The starting design is a 120-residue nanobody that sits against a largely helical surface of its target, a DNA-binding protein from Bifidobacterium adolescentis. All structures and binding effects here are model predictions, and experiments might show otherwise.

Target: MNLKARLRTAIAKRNALTVDQMAQLLSCPKQVVLNLVELGRLTPLSTNPLVFSQEEAQRGKKEYDRRQEALTEIIRLGEGLE

Starting design: QVQLQESGGGLVQPGGSLRLSCAASGSDFIIKISGWYRQDPGKGRELVALITKGGRTKYAGSVKGRFTISRDNAKNTVYLEMSSLKPEDTAVYYCNAVVNIEGLGLGLFWGQGTQVTVSS

Modelled complex:
């Protein structure tokens, strides 16, 4: 039995984010978080219950914010044409 | 969800023509804005052409008069017709689309890219 591995597992479980907490982090509806998992843009730590590690939550937030910025820019370009 | 598939890239001589296609698949979505972008290695993607749901278009200055973007709403497909191709047009071409997904709102999707090479 590896004590270090047991400790890392316990810490990861204690610090995991629920879907609701992930949605709060992204400032988006819960359904958007579920959609990101379906798209493979978020990788949960487990699926029953559905939770996310702190590391994945931060990686996912960075990518989500970047995509939202790109989306906003493209919409602005399109509105400039209409 | 929504997937974009590019096709039509390849090798062509200067002065030649190519037609790129970007087919969107999925359920319960409407394309609001779509565009073609291109990328040289190590650089960001630059806008080549953009088309709105209403059919308004925008082109990069370097391609104006040579490239035409269009869309077929029945097929959920966006096209880039490229003519008078130059070596400088060599790049990986990506399509994207801002879509409204019923029940979820707006999303941005990208294709995988298709290589266009213009060489003697």
């Amino acid at each position: 039995m590896n004590l270090k591995a047991r400790l890392r597992t316990a810490i990861a479980k204690r610090n995991a984010l629920t879907v609701d907490q992930m949605a709060q982090l992204l400032s988006c509806p819960k359904q958007v978080v579920l959609n990101l998992v379906e798209l493979g843009r978020l990788t949960p730590l487990s699926t029953n219950p559905l939770v996310f590690s702190q590391e994945e939550a931060q990686r996912g937030k960075k990518e989500y914010d970047r995509r939202q910025e790109a989306l906003t820019e493209i919409i602005r370009l399109g509105e400039g044409l209409e | 969800q929504v997937q974009l598939q590019e096709s039509g890239g390849g090798l062509v001589q200067p002065g030649g023509s190519l037609r790129l296609s970007c087919a969107a698949s999925g359920s319960d979505f409407i394309i609001k804005i779509s565009g073609w972008y291109r990328q040289d290695p190590g650089k960001g993607r630059e806008l080549v052409a953009l088309i709105t749901k209403g059919g308004r278009t925008k082109y990069a200055g370097s391609v104006k008069g040579r490239f035409t973007i269009s869309r077929d709403n029945a097929k959920n497909t966006v096209y880039l017709e490229m003519s008078s191709l130059k070596p400088e047009d060599t790049a990986v071409y990506y399509c994207n689309a801002v879509v409204n997904i019923e029940g979820l709102g707006l999303g941005l999707f990208w294709g995988q890219g298709t290589q266009v090479t213009v060489s003697s």

Numbering runs sequentially along each chain, not by an antibody scheme, and every edit is in the binder. The binder's Ile33 (CDR1), Val98 and Leu108 (CDR3) cover a hydrophobic helix face formed by target Ala70, Leu71, Ile74 and Ile75. CDR2 follows that helix toward the chain's end, with Leu50, Thr52, Arg56 and Lys58 meeting target Leu77, Gly78, Leu81 and Glu82. On the other flank, binder Gln1 and Leu104 reach the stretch from target Gln31 to Leu39.

The first variant is Asn100Ser, at a CDR3 position with no lasting target contact. Predicted binding is essentially unchanged, and the starting design stays. Serine finds no partner either, so the swap probably matters little to the interface.

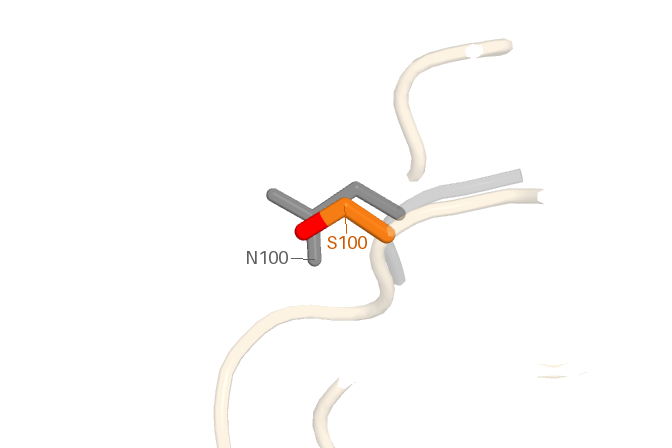
Asn100Ser, with no target residue near enough to draw; close-ups show old side chains in gray, new ones in orange and target residues in blue. In every panel, a dashed line is a polar contact in that particular model; the text follows the consensus of the predictions, so the two can differ.

Next comes Ile33Glu + Thr52Ser + Phe109Val. Ile33 lies against target Ile74 and Ile75, Thr52 meets target Gly78 and Leu81 and hydrogen-bonds to Glu82, and Phe109 grazes target Leu39 and Arg41. The modelled interaction gets much weaker, with no reliable placement of the binder. A carboxylate against two isoleucines is a plausible cause, though the three edits cannot be separated.

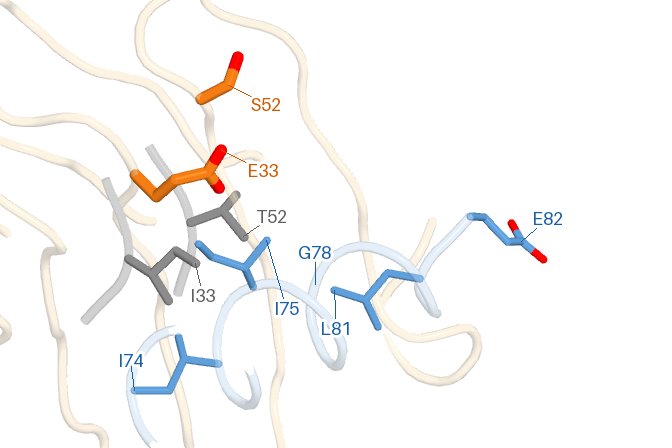
Ile33Glu and Thr52Ser beside target Ile74, Ile75, Gly78, Leu81 and Glu82.

Arg56Lys + Leu106Lys changes an arginine resting on target Leu81 and Glu82, and a leucine that only brushes target Leu71 and Ile75. This is a better predicted binder and becomes the best design so far. Lys56 keeps Leu81, Lys106 settles against Ile75, and binder Leu108 gains contact with target Arg67 and a backbone hydrogen bond to target Arg41. Lysine's methylenes can cover a hydrophobic residue while its charge stays in water, which may help at either position.

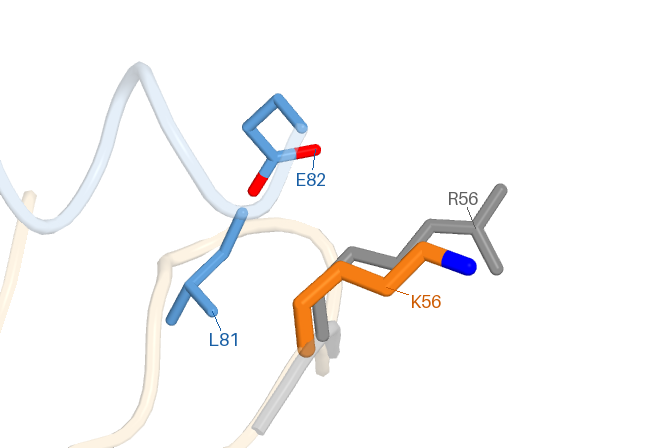
Arg56Lys beside target Leu81 and Glu82.

In Leu50Gln + Lys56Thr + Phe109Pro, the old leucine skims target Ile74, Leu77, Gly78 and Leu81, the lysine lies on Leu81, and the phenylalanine on target Leu39. Predicted binding falls sharply, and the pose becomes uncertain. Added polarity at 50, lost reach at 56 and a constrained backbone at 109 could each contribute.

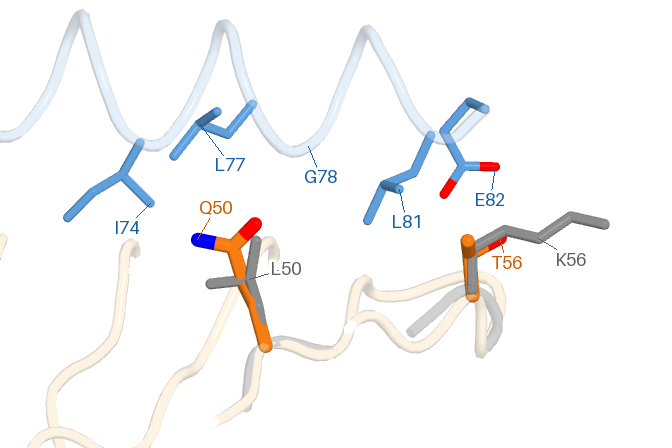
Leu50Gln and Lys56Thr, overlaid on the earlier pose, with target Ile74, Leu77, Gly78, Leu81 and Glu82.

Lys56Glu + Lys58Ile + Gly107Met replaces both lysines on target Leu81 and a glycine just touching target Leu71. The modelled interaction gets weaker. Glu56 and Ile58 still reach Leu81, and Met107 makes only glancing contacts, but binder Thr52 loses target Gly78 and its hydrogen bond to Glu82, while binder Ile33 loses target Ile75. Making CDR2 more negative beside Glu82 may be what loosens this end.

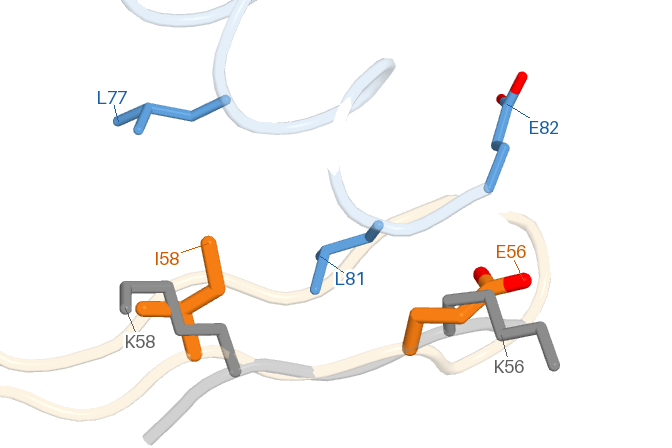
Lys56Glu and Lys58Ile beside target Leu77, Leu81 and Glu82.

Thr57Tyr + Leu108Arg pairs a residue at the fringe of target Leu81 with a central one: Leu108 nestles among target Arg67, Ala70, Leu71 and Ile74, its backbone hydrogen-bonding to Arg41 and Arg67. The result is a far poorer predicted binder, with no settled pose. Arginine would bring charge into a hydrophobic patch already bordered by arginines, although the tyrosine may share the blame.

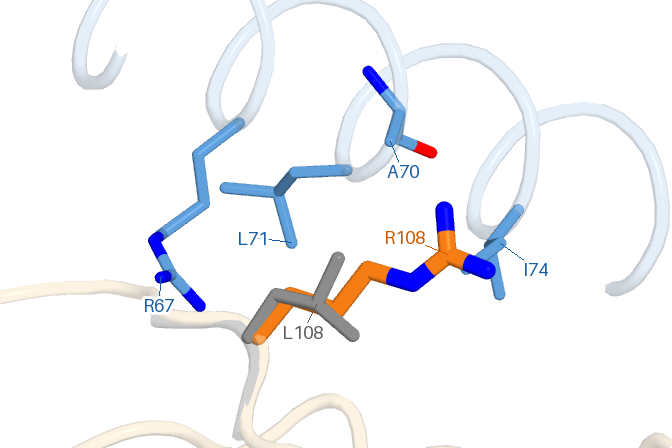
Leu108Arg, overlaid on the earlier pose, with target Arg67, Ala70, Leu71 and Ile74.

Val98Leu + Phe109Lys alters the valine against target Leu71, Ile74 and Ile75 and the ring on target Leu39. The modelled interaction is much weaker, and the binder cannot be placed with confidence. Leucine may crowd a snug site, or lysine may be unwelcome near target Arg41.

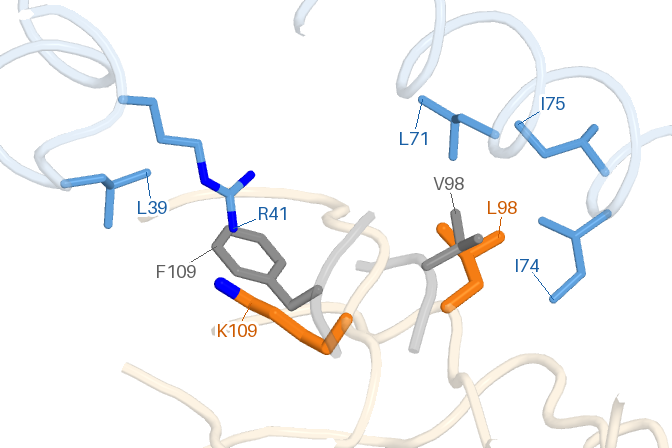
Val98Leu and Phe109Lys with target Leu39, Arg41, Leu71, Ile74 and Ile75.

Glu102Pro edits a CDR3 residue that has no persistent target partner. Predicted binding stays about level, and the edit is not kept. Proline also stays clear of the target, and the loop apparently tolerates it.

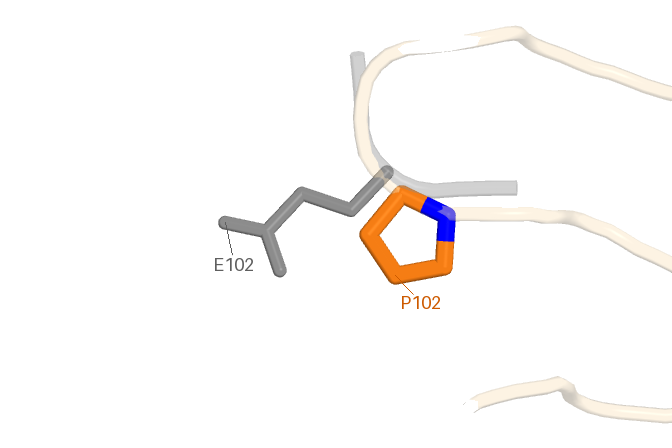
Glu102Pro, with no target residue near enough to draw.

Lys56Val changes only the lysine lying along target Leu81. The modelled interaction weakens greatly, leaving no dependable pose. Arginine, lysine and even glutamate all reach Leu81 from here, whereas the valine and threonine variants lose the pose. The position seems to need length without branching near the backbone, more than it needs hydrophobicity.

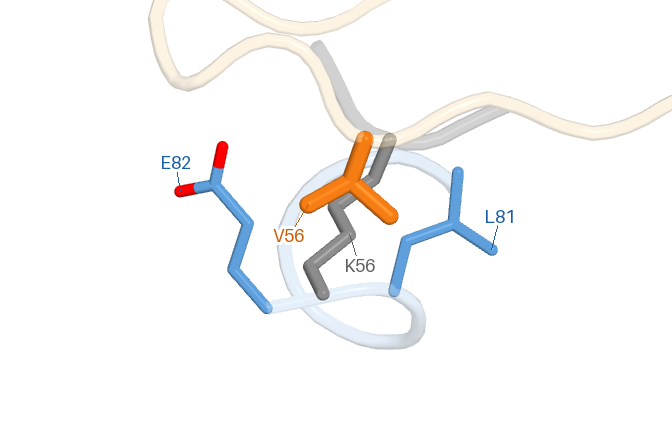
Lys56Val beside target Leu81 and Glu82.

Leu50Glu replaces the leucine in light contact with target Ile74, Leu77, Gly78 and Leu81. This is a much poorer predicted binder, again without a convincing pose. The surface is nonpolar, so even a loosely fitted residue probably cannot afford to bring a charged or polar group onto it.

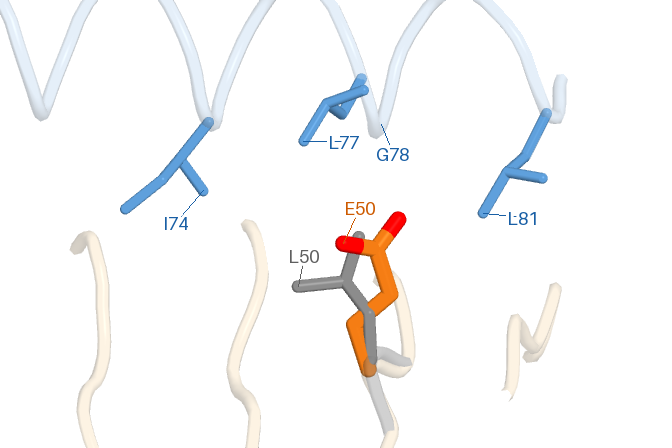
Leu50Glu, overlaid on the earlier pose, with target Ile74, Leu77, Gly78 and Leu81.

In Ile31Val + Gly54Arg + Gly107Gln, the isoleucine has no regular target contact, while the glycines sit marginally against target Glu82 and Leu71, respectively. The modelled interaction gets stronger, making this the best design so far. Arg54 forms a salt bridge with Glu82, Gln107 lies on target Leu39 and hydrogen-bonds to Arg41, and Val31 stays off the interface. Binder Leu104 trades target Gln31 for Leu39, while binder Ile33 and Val98 lose target Ile75. New polar partners at both ends plausibly outweigh those losses, though no edit is tested alone.

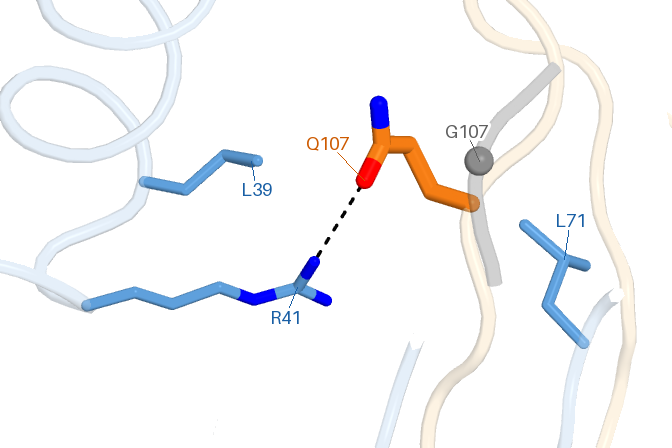
Gly107Gln with target Leu39, Arg41 and Leu71.

Thr52Val + Leu104Trp + Phe109Val changes the threonine bonded to target Glu82, the leucine on target Asn35 and Leu39, and the ring now skirting target Leu39, Arg41 and Arg67. Predicted binding drops steeply. Val52 keeps its neighbours but cannot make the hydrogen bond, Trp104 holds only Asn35, and Val109 loses touch with the target. Binder Gln107 and Leu108 also lose their hydrogen bonds to the target arginines, suggesting that CDR3 has shifted.

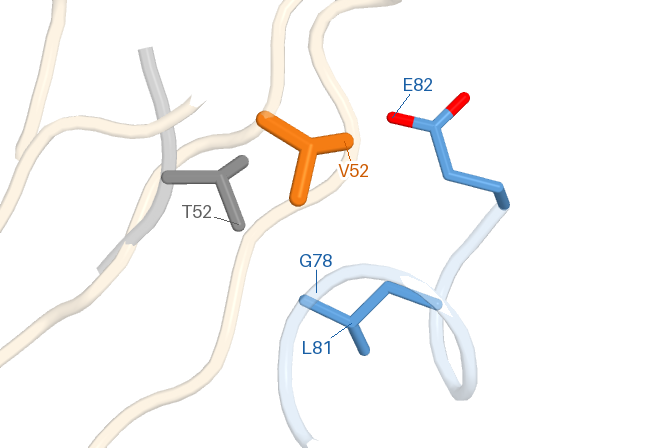
Thr52Val beside target Gly78, Leu81 and Glu82.

Lys106Leu + Gln107Pro replaces a lysine now only brushing target Leu71 and Ile75, and the glutamine engaging target Leu39 and Arg41. The variant is a poorer predicted binder. Leu106 touches as lightly as lysine did, while Pro107 merely grazes its neighbours and offers Arg41 no hydrogen bond, the likelier source of the loss.

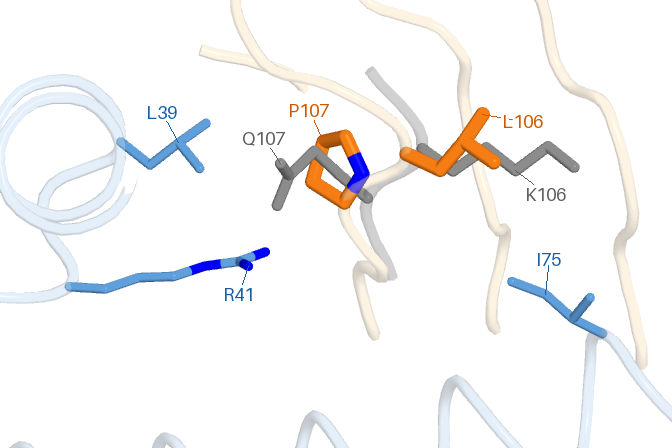
Gln107Pro and Lys106Leu with target Leu39, Arg41 and Ile75.

Leu104Tyr + Lys106Leu combines the same edit beside target Leu71 and Ile75 with a ring in place of the leucine on target Asn35 and Leu39. The modelled interaction holds about steady, so neither edit is carried forward. Tyr104 adds contact and a hydrogen bond with target Glu38, but the backbone of binder Leu108 loses its bond to target Arg67. Gain and loss may cancel.

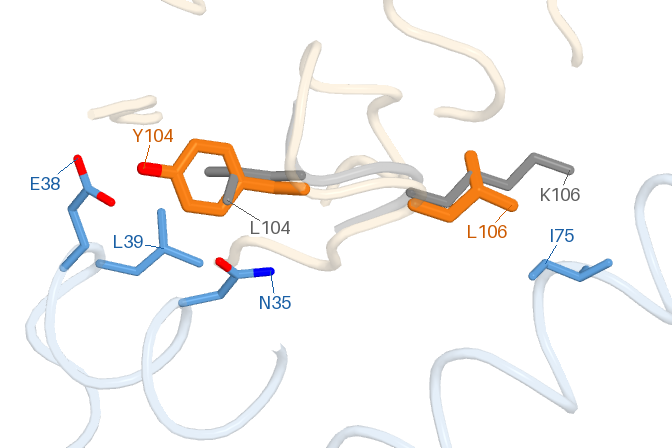
Leu104Tyr and Lys106Leu with target Asn35, Glu38, Leu39 and Ile75.

Thr52Tyr + Leu108Gln alters the small residue over target Gly78, Leu81 and Glu82 and the leucine among target Arg67, Ala70, Leu71 and Ile74. Predicted binding is far weaker, and no trustworthy pose emerges. Tyrosine may be too large for the close approach at Gly78, and glutamine is probably too polar for leucine's site.

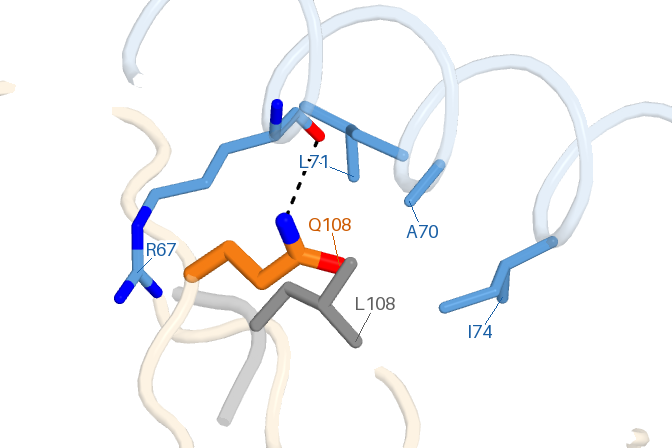
Leu108Gln with target Arg67, Ala70, Leu71 and Ile74.

Leu104Tyr + Lys106Tyr + Phe109Asp edits the leucine on target Asn35 and Leu39, the lysine near target Leu71 and Ile75, and the phenylalanine at the edge of target Leu39, Arg41 and Arg67. The modelled interaction gets much weaker. The new contacts look attractive: Tyr104 hydrogen-bonds to target Glu38, Tyr106 covers Leu71 and Ile75, and Asp109 forms a salt bridge with Arg41. However, binder Leu108 loses its backbone bond to Arg41 and its packing against Arg67. Aspartate may draw Arg41 away, but the contacts do not fully explain so large a drop.

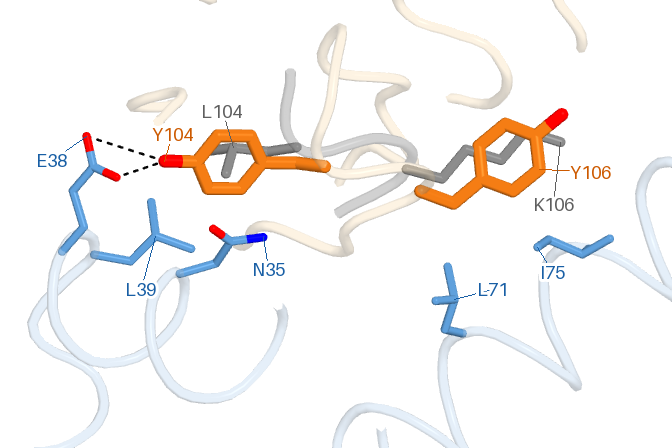
Leu104Tyr and Lys106Tyr with target Asn35, Glu38, Leu39, Leu71 and Ile75.

Leu50Lys + Val98Gln + Leu108Ala changes the residues covering target Leu77, Leu71 and Ile74, and the patch around Ala70. This yields a far poorer predicted binder with no well-defined pose. Two hydrophobic side chains turn polar and another shrinks, probably leaving too little to grip the helix.

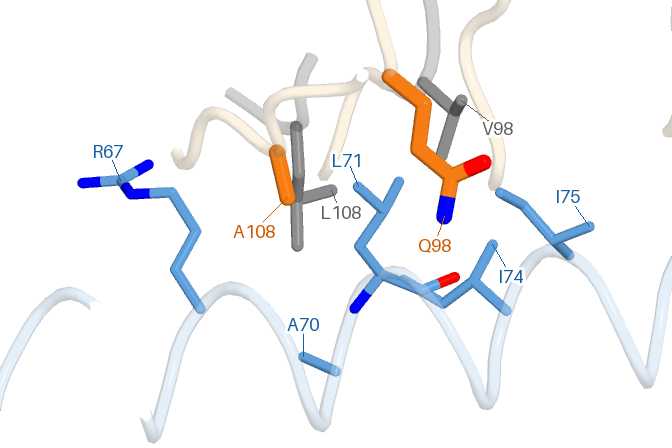
Leu108Ala and Val98Gln, overlaid on the earlier pose, with target Arg67, Ala70, Leu71, Ile74 and Ile75.

Phe109Tyr adds a hydroxyl to the ring that lightly touches target Leu39, Arg41 and Arg67. The modelled interaction gets weaker. Tyr109 still brushes Leu39 and Arg41, but binder Gln107 and Leu108 lose their hydrogen bonds to Arg41. Binder Leu104 moves from Leu39 to target Gln31 and Val32, and Lys106 closes on target Ile75. Phenylalanine may therefore matter chiefly for positioning CDR3, which would fit the poorer predictions for every variant replacing it.

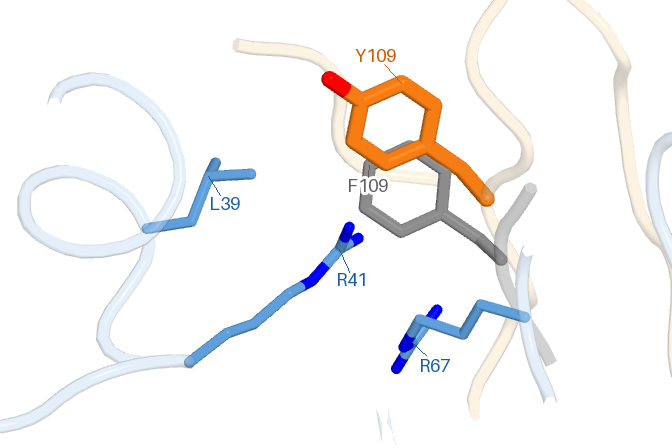
Phe109Tyr with target Leu39, Arg41 and Arg67.

Leu104Phe replaces only the leucine on target Asn35 and Leu39. The result is a better predicted binder, and the edit is kept. Phe104 retains both contacts and extends to target Glu38. A single ring seems to suit this surface: tryptophan reached only Asn35, and tyrosine's extra hydrogen bond brought no net predicted gain, though both came with other edits.

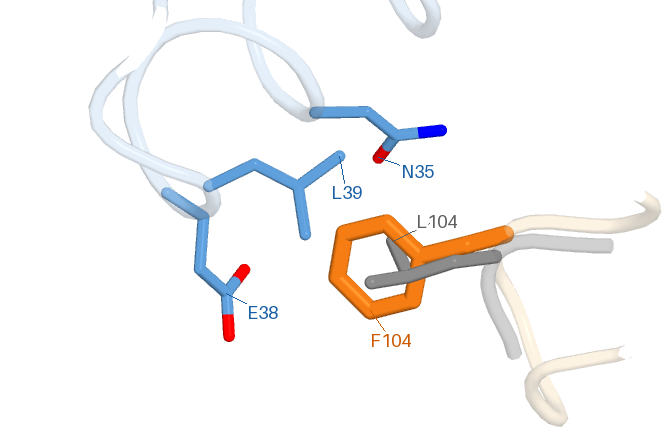
Leu104Phe with target Asn35, Glu38 and Leu39.

That variant is the overall best, carrying Ile31Val + Gly54Arg + Arg56Lys + Leu104Phe + Leu106Lys + Gly107Gln. It is a far better predicted binder than the start, with a confidently modelled interface.

Final design: QVQLQESGGGLVQPGGSLRLSCAASGSDFIVKISGWYRQDPGKGRELVALITKRGKTKYAGSVKGRFTISRDNAKNTVYLEMSSLKPEDTAVYYCNAVVNIEGFGKQLFWGQGTQVTVSS

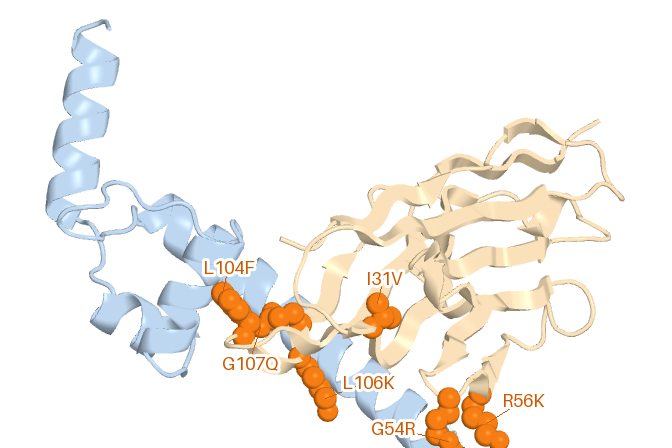
The final complex, with the target in pale blue, the binder in pale orange and side chains differing from the start as orange spheres.

For this target, the predictions favor a hydrophobic centre held at both ends. Binder Ile33, Leu50, Val98 and Leu108 supply aliphatic cover for target Ala70, Leu71, Ile74 and Leu77. Around target Leu81 and Glu82, the favored design has a small hydrogen-bonding threonine at 52, arginine at 54, and long lysines at 56 and 58. At the other end, it has phenylalanine at 104 against target Asn35, Glu38 and Leu39, with Gln107 and the Leu108 backbone bonded to target Arg41, apparently supported by Phe109. Binder positions 100 and 102 tolerate the edits tried.

The predictions disfavor charged or polar side chains over the hydrophobic helix, short branched ones at 56, and replacing Phe109. They also argue against accepting new contacts at the cost of the CDR3 hydrogen bonds to target Arg41. The firmest evidence concerns binder positions 50, 56, 104 and 109, where single edits change the prediction; the rest is inferred from combined edits.